Q: How does a binder grip a site that mixes charged helices with an exposed strand, where both charges and backbone groups need partners? The target is the quinol monooxygenase YgiN from Pseudonocardia endophytica.

Target: MVARYRTAPADADDVARLLVDYAPQVRDEPGCVSFVAARSPDDPASFVLLEHYRDQSAFDQHVNSEHYAAVARDKIRPLLTERAVEFYDTVE

Starting nanobody: QVQLQESGGGLVAAGGSLRLSCAASGNTFGVNEMGWYRQAPGKERELVASIDTDGDTNYADSVKGRFTISRDNAKNTVYLAMASLKPEDTAVYYCAAIPSFYDRPRPGRYIEKYYWGQGTQVTVSS

Computed backbone of the complex, before any changes:
């Protein structure tokens, strides 16, 4: 899964800080293969999240997790102006 | 292209109640989620409550049992009934409308856009 976030410029540093807190909690999920959050050096209000879950059940557990609700839903999303999501299957 | 009009804020004593309302206008097609968010001085904006077109709700833990979100889909209007108000509830309250869509036939990107109201002040005095 690839997620792209946009923020207002004034909120970008807060989103970065929240992603630093959030990423280890996602990586601790048994079904999470990898989770990387990156910020554009040319546009500090732009982020990309590279997320890999073992299967659909692992992804469903991710979106139903306590840290997803407490951090992603309740704190990060209120700071966004846009969120885009695309799903991919790994070629392996 | 979505405009939001908030109303109902004000000054209230602790233990009191308020009812906020927010009407969405403009291009409201695909607005699948509406909600209330708040920002206290020196803090980030945070979720208070959200509701989708099916009536499914989410609440922040700090307001569960005291606040109730509801929605009139025909009027594109969302309401927040606030009871048992505390000084900690003092903040600017923002209405949000969140249209979502796929930008092309499958497999398309799932996109959410966030439209925000100007905010209404709620002040809870002790």
């Amino acid at each position: 899964m690839v997620a792209r976030y946009r923020t207002a410029p004034a909120d970008a540093d807060d989103v970065a800080r929240l992603l630093v807190d959030y990423a280890p909690q996602v990586r601790d999920e048994p079904g999470c293969v990898s989770f990387v959050a990156a910020r554009s050096p040319d546009d500090p209000a732009s982020f990309v999240l590279l997320e890999h879950y073992r299967d659909q059940s692992a992804f469903d557990q991710h979106v139903n997790s306590e840290h997803y609700a407490a951090v992603a839903r309740d704190k990060i999303r209120p700071l966004l102006t846009e969120r885009a999501v695309e799903f991919y299957d790994t070629v392996e | 292209q979505v405009q939001l009009q908030e109303s109902g804020g004000g000054l209230v004593a602790a233990g009191g109640s308020l009812r906020l309302s927010c009407a969405a206008s403009g291009n409201t097609f695909g607005v699948n989620e509406m909600g209330w968010y708040r920002q206290a001085p020196g803090k980030e904006r945070e979720l208070v409550a959200s509701i989708d077109t099916d009536g499914d709700t989410n609440y922040a833990d700090s307001v569960k049992g005291r606040f109730t979100i509801s929605r009139d889909n025909a009027k594109n209007t969302v309401y927040l009934a606030m009871a048992s108000l505390k000084p900690e509830d003092t903040a600017v309250y923002y209405c949000a409308a969140i249209p979502s869509f796929y930008d092309r036939p499958r497999p398309g990107r799932y996109i959410e856009k966030y439209y925000w109201g100007q905010g209404t002040q709620v002040t809870v005095s002790s």

A: The binder's CDR3 pairs with the backbone of target Thr81, Arg83 and Val85, while its framework covers target Arg73, Asp74 and Pro78. All structures and outcomes here are predictions, so experiments might disagree. Numbering is sequential along each chain. Mutated residues are always the binder's, and their contact partners the target's.

Q: Tyr110 pairs with Val85's backbone, and Ile111 rests against Glu82. What would you anticipate from Tyr110→Asn with Ile111→Met?

A: A large predicted decline. No reliable pose emerges, so contacts cannot explain it.

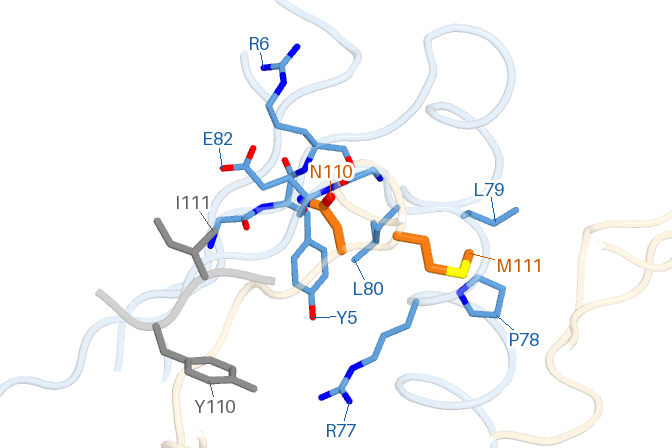
Tyr110→Asn and Ile111→Met overlaid on the earlier pose near target Glu82, with old side chains gray, new ones orange and target residues blue. The close-ups each come from a single predicted structure, whose polar contacts are dashed; the text goes by what most predictions agree on, which may be fewer bonds.

Q: Lys113 also touches Glu82. Does Lys113→Arg with Tyr110→Asn make a weaker binder?

A: Yes, far weaker in the prediction, with no dependable placement. Both rounds share Asn110, but neither isolates it.

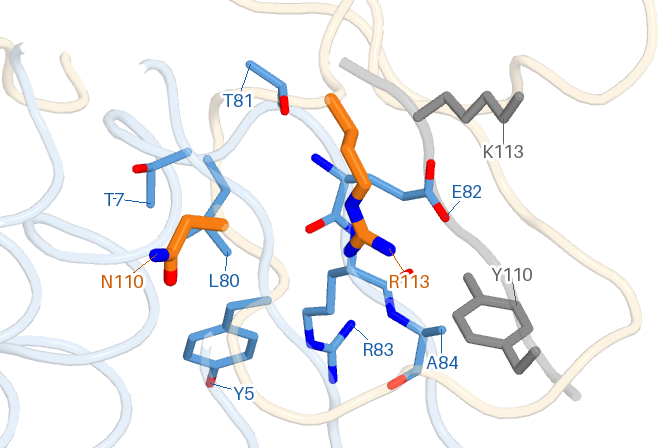
Lys113→Arg and Tyr110→Asn overlaid on the earlier pose near target Glu82 and Arg83.

Q: Asn58 hydrogen-bonds to Arg73, and Arg109 lies against Glu86. Does Asn58→Gly with Arg109→Lys do anything at all?

A: Yes, it greatly weakens predicted binding. The geometry is uncertain, though glycine has no side chain to offer Arg73.

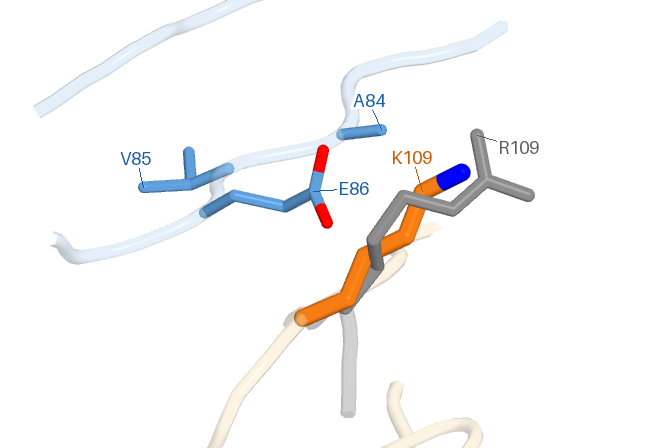
Arg109→Lys beside target Ala84, Val85 and Glu86.

Q: Tyr114 contacts Leu80, Thr81 and Glu82. Do Tyr110→Phe, Ile111→Lys and Tyr114→Lys disrupt association?

A: Yes, modelled association suffers severely, leaving no clear pose. Lysine may substitute poorly for the ring's packing at 114.

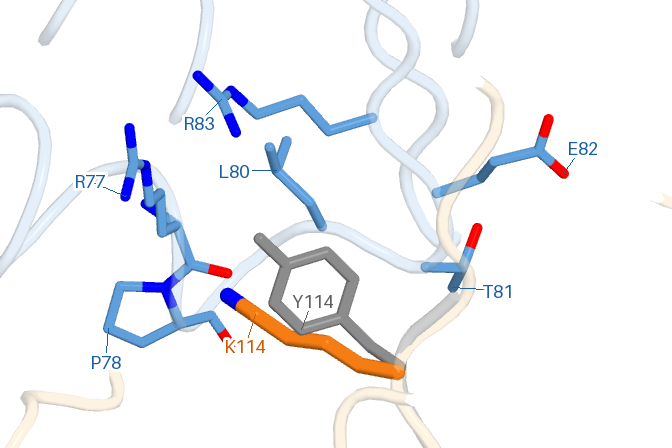
Tyr114→Lys overlaid on the earlier pose near target Leu80, Thr81 and Glu82.

Q: What would you expect from Asn58→Glu, Arg109→Met and Tyr114→Leu, at the contacts with Arg73, Glu86 and Leu80?

A: A steep computed decline, without a trustworthy structure. Three contacts change together, obscuring the cause.

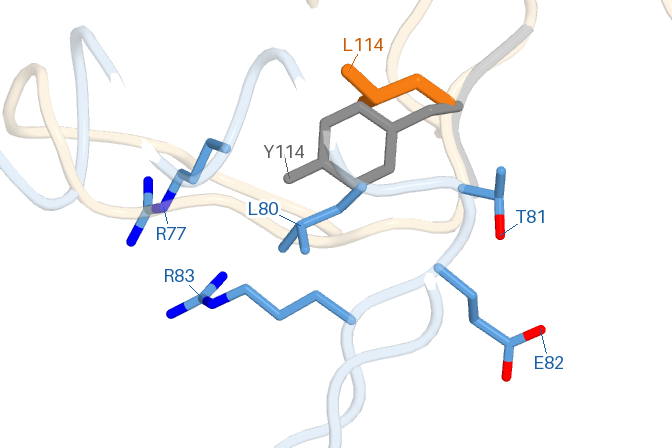
Tyr114→Leu overlaid on the earlier pose near target Leu80 and Thr81.

Q: Arg106 has no steady partner, while Tyr114 pairs with Thr81's backbone. Do Arg106→Asn and Tyr114→Phe weaken the binder?

A: It is predicted to be stronger, in fact, and both mutations enter the working design. Asn106 hydrogen-bonds to Glu86. Phe114 keeps tyrosine's contacts and adds Arg77, suggesting the hydroxyl is dispensable. Binder Glu33 and Glu112 gain salt bridges to target Arg77, although binder Arg104 loses its bridge to Glu86 and Glu112 its packing against Arg83. Engaging Arg77 may outweigh those losses, but neither mutation can take sole credit.

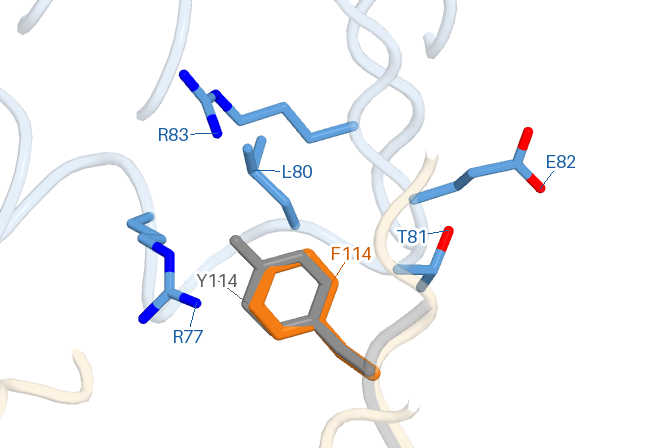
Tyr114→Phe beside target Arg77, Leu80, Thr81 and Glu82.

Q: Glu112 now bridges Arg77 and Arg83. Does Glu112→Gln, with Asn58→Asp and Tyr110→Leu, affect binding?

A: Yes, predicted binding drops sharply, and the pose is unresolved. Removing the charge between two arginines plausibly contributes.

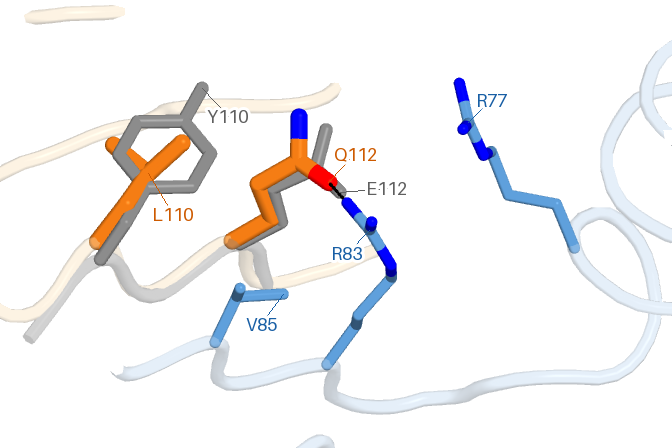
Glu112→Gln and Tyr110→Leu beside target Arg77, Arg83 and Val85.

Q: Tyr59 grazes Arg73, Gly108 brushes Val85 through Phe87, and Phe114 sits against Arg77. Do Tyr59→Lys, Gly108→Tyr and Phe114→Lys disrupt association?

A: Yes, severely, in a prediction with no settled arrangement. Lysine near Arg77 could bring repulsion, and tyrosine could crowd position 108.

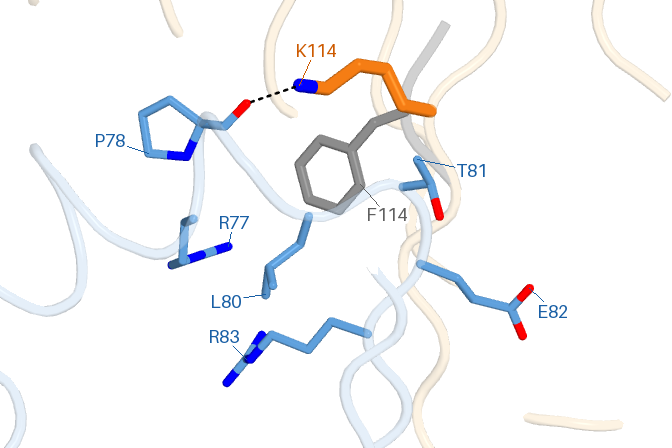
Phe114→Lys beside target Arg77, Pro78 and Leu80.

Q: Asn106 and Arg109 both meet Glu86. What do you anticipate from Asn106→His, Arg109→Trp and Tyr110→Glu?

A: A large decline in expected binding. New contacts are unclear, but a more negative loop may suit Glu86 poorly.

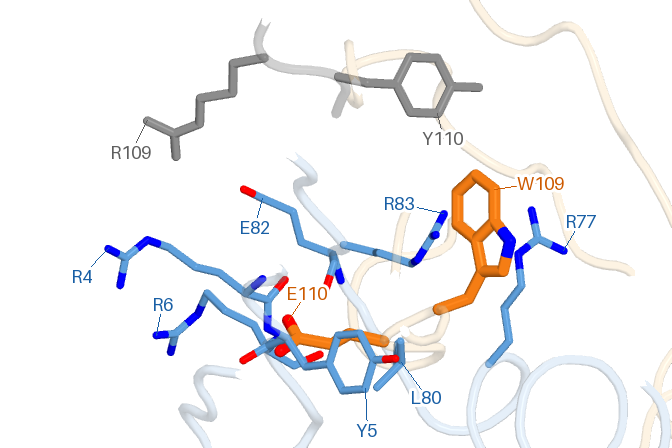
Arg109→Trp and Tyr110→Glu overlaid on the earlier pose near target Arg4 and Arg83.

Q: Would Asn58→Asp, Arg109→His and Ile111→Met, which alter partners of Arg73, Glu86 and Glu82, give a weaker binder?

A: Yes, much weaker as computed, with no credible pose to show why.

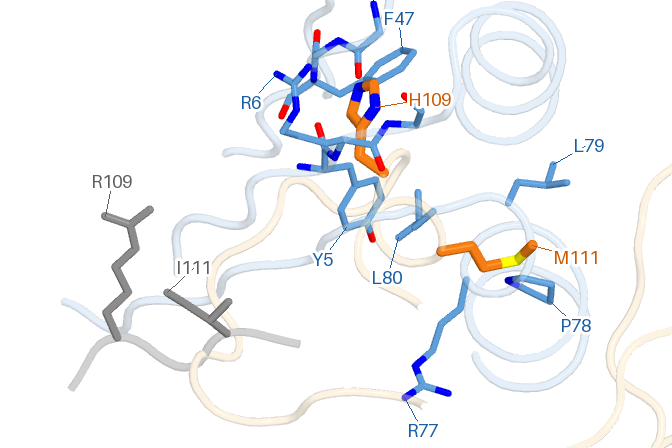
Arg109→His and Ile111→Met overlaid on the earlier pose near target Arg6 and Leu80.

Q: Do Tyr59→Glu, Tyr110→Trp and Glu112→Ser, at positions facing Arg73, Val85 and Arg83, change anything?

A: Yes, they weaken modelled binding greatly. Placement is uncertain, but serine cannot replace glutamate's salt bridges, which may matter.

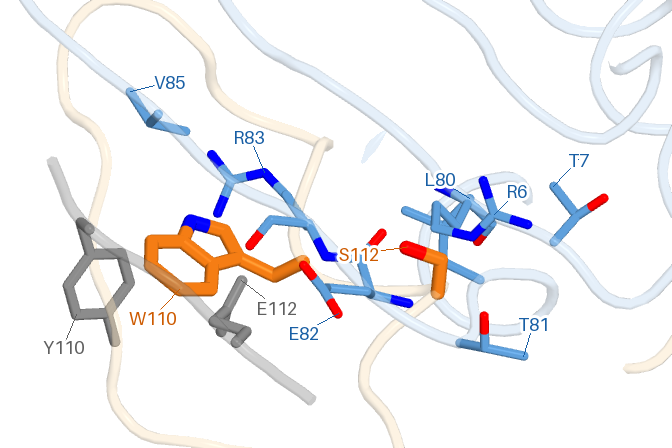
Glu112→Ser and Tyr110→Trp overlaid on the earlier pose near target Arg83 and Val85.

Q: Asn106 bonds to Glu86, and Phe114 to Thr81's backbone. Do Tyr59→Ala, Asn106→Asp and Phe114→Pro disrupt association?

A: Yes, predicted association is far poorer, with no firm pose. Aspartate may repel Glu86, and proline, lacking a backbone NH, may spoil strand pairing.

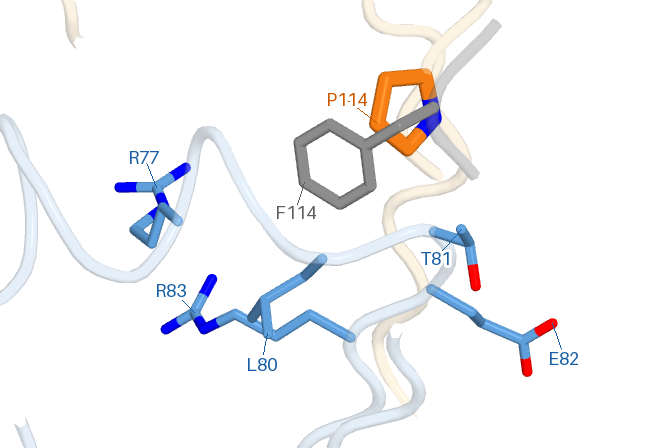
Phe114→Pro beside target Leu80, Thr81 and Glu82.

Q: Tyr59 and Ile98 only skim Arg73 and Arg77, respectively. What should follow from Tyr59→Asn with Ile98→Thr?

A: A large predicted decline, without a reliable complex. Such faint contacts don't explain it; perhaps these residues support the binder's own shape.

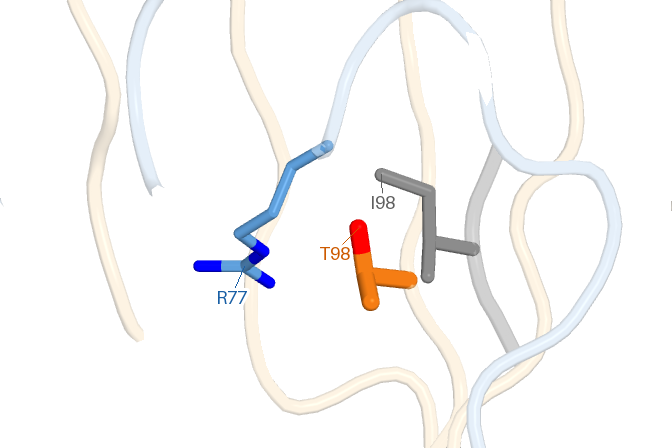
Ile98→Thr beside target Arg77.

Q: Gly108 brushes Phe87, Tyr110 pairs with Val85, and Lys113 touches Glu82. Do Gly108→Asn, Tyr110→Leu and Lys113→Ile weaken the binder?

A: No, computed binding is stronger, and all three join the working design. Asn108 hydrogen-bonds to Phe87's backbone, Leu110 keeps the Val85 pairing, and Ile113 still lies against Glu82. Binder Trp116 gains a hydrogen bond to Leu80's backbone. The added bonds may secure both ends of the paired strand, though no mutation is isolated. Leu110 also appeared in a much poorer variant, so its companions evidently matter.

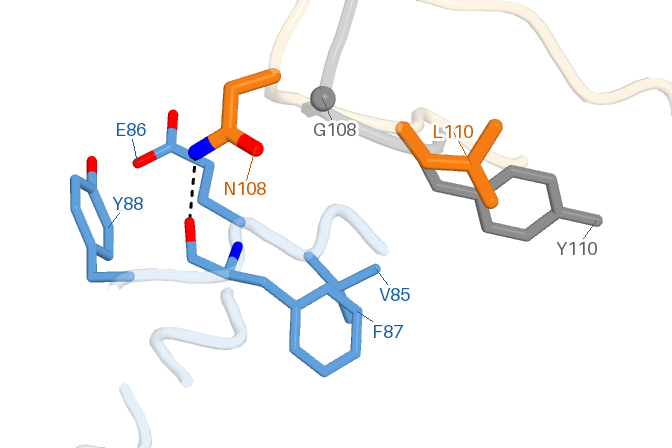
Tyr110→Leu and Gly108→Asn beside target Val85, Glu86 and Phe87.

Q: Asp56 and Tyr102 lack lasting target contacts, while Asn58 still bonds to Arg73. Do Asp56→Ser, Asn58→Asp and Tyr102→Pro have any effect?

A: Yes, predicted binding is far weaker, and the contacts are unresolved. Proline might distort CDR3.

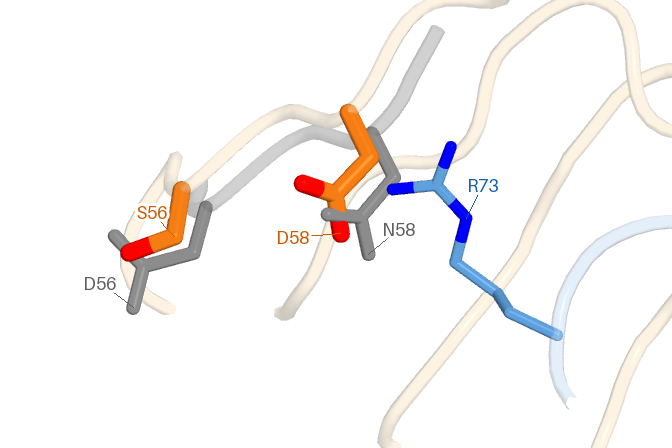
Asn58→Asp and Asp56→Ser with target Arg73.

Q: Arg109 now touches Ala84 and forms a salt bridge with Glu86, close to the like charge of target Arg4. Does Arg109→Lys, with Asn58→Asp and Tyr102→Pro, disrupt association?

A: Yes, modelled association is badly disrupted. Asp58 forms a salt bridge with Arg73, and Pro102 finds no steady partner. Lys109 stays near Arg4 and Glu86 but loses the bridge and the Ala84 contact. Binder Glu44 parts from target Asp14 and Arg17, and binder Leu47 loses its backbone bond to Asp74. One new charge pair apparently cannot offset losses across the interface.

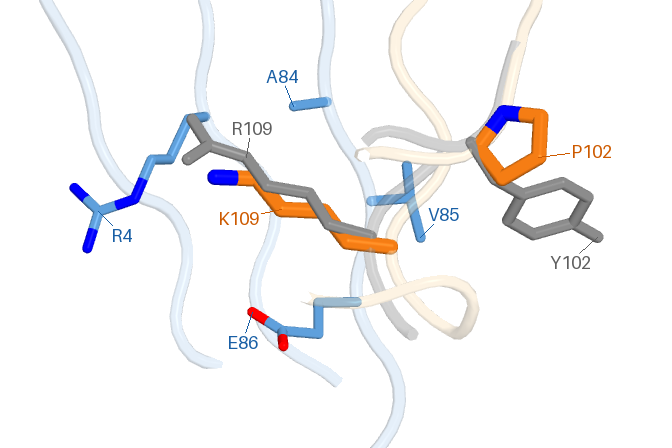
Arg109→Lys and Tyr102→Pro with target Arg4, Ala84 and Glu86.

Q: Which design comes out best overall?

A: The one carrying Arg106→Asn, Gly108→Asn, Tyr110→Leu, Lys113→Ile and Tyr114→Phe. It is predicted to be far better than the start, with moderate confidence in its interface.

Its sequence: QVQLQESGGGLVAAGGSLRLSCAASGNTFGVNEMGWYRQAPGKERELVASIDTDGDTNYADSVKGRFTISRDNAKNTVYLAMASLKPEDTAVYYCAAIPSFYDRPNPNRLIEIFYWGQGTQVTVSS

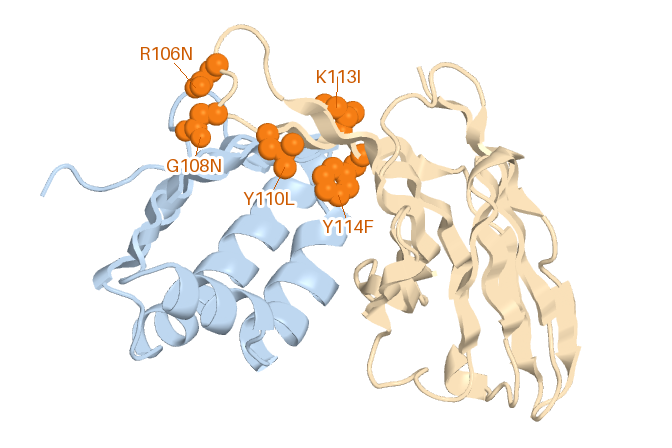
The whole final complex, with the target pale blue, the binder pale orange and side chains that differ from the start as orange spheres.

Q: So what does this target want from a binder?

A: The predictions favor backbone pairing from binder positions 110, 112 and 114 to target Val85, Arg83 and Thr81. Along that stretch they favor an aromatic ring at 114, glutamate at 112 for target Arg77 and Arg83, and arginine at 109 for target Glu86. Small neutral amides at 106 and 108 add hydrogen bonds, and aliphatic side chains fit at 110, 111 and 113. Elsewhere, binder Glu33 and Asn58 engage target Arg77 and Arg73, while binder Tyr37 and Trp116 cover target Pro78.

The predictions disfavor variants that lose the ring at 114, neutralize 112, or replace Asn58, Tyr59, Arg109 or Ile111. Every round combines mutations, so these warnings are firmer for the combinations than for any single position.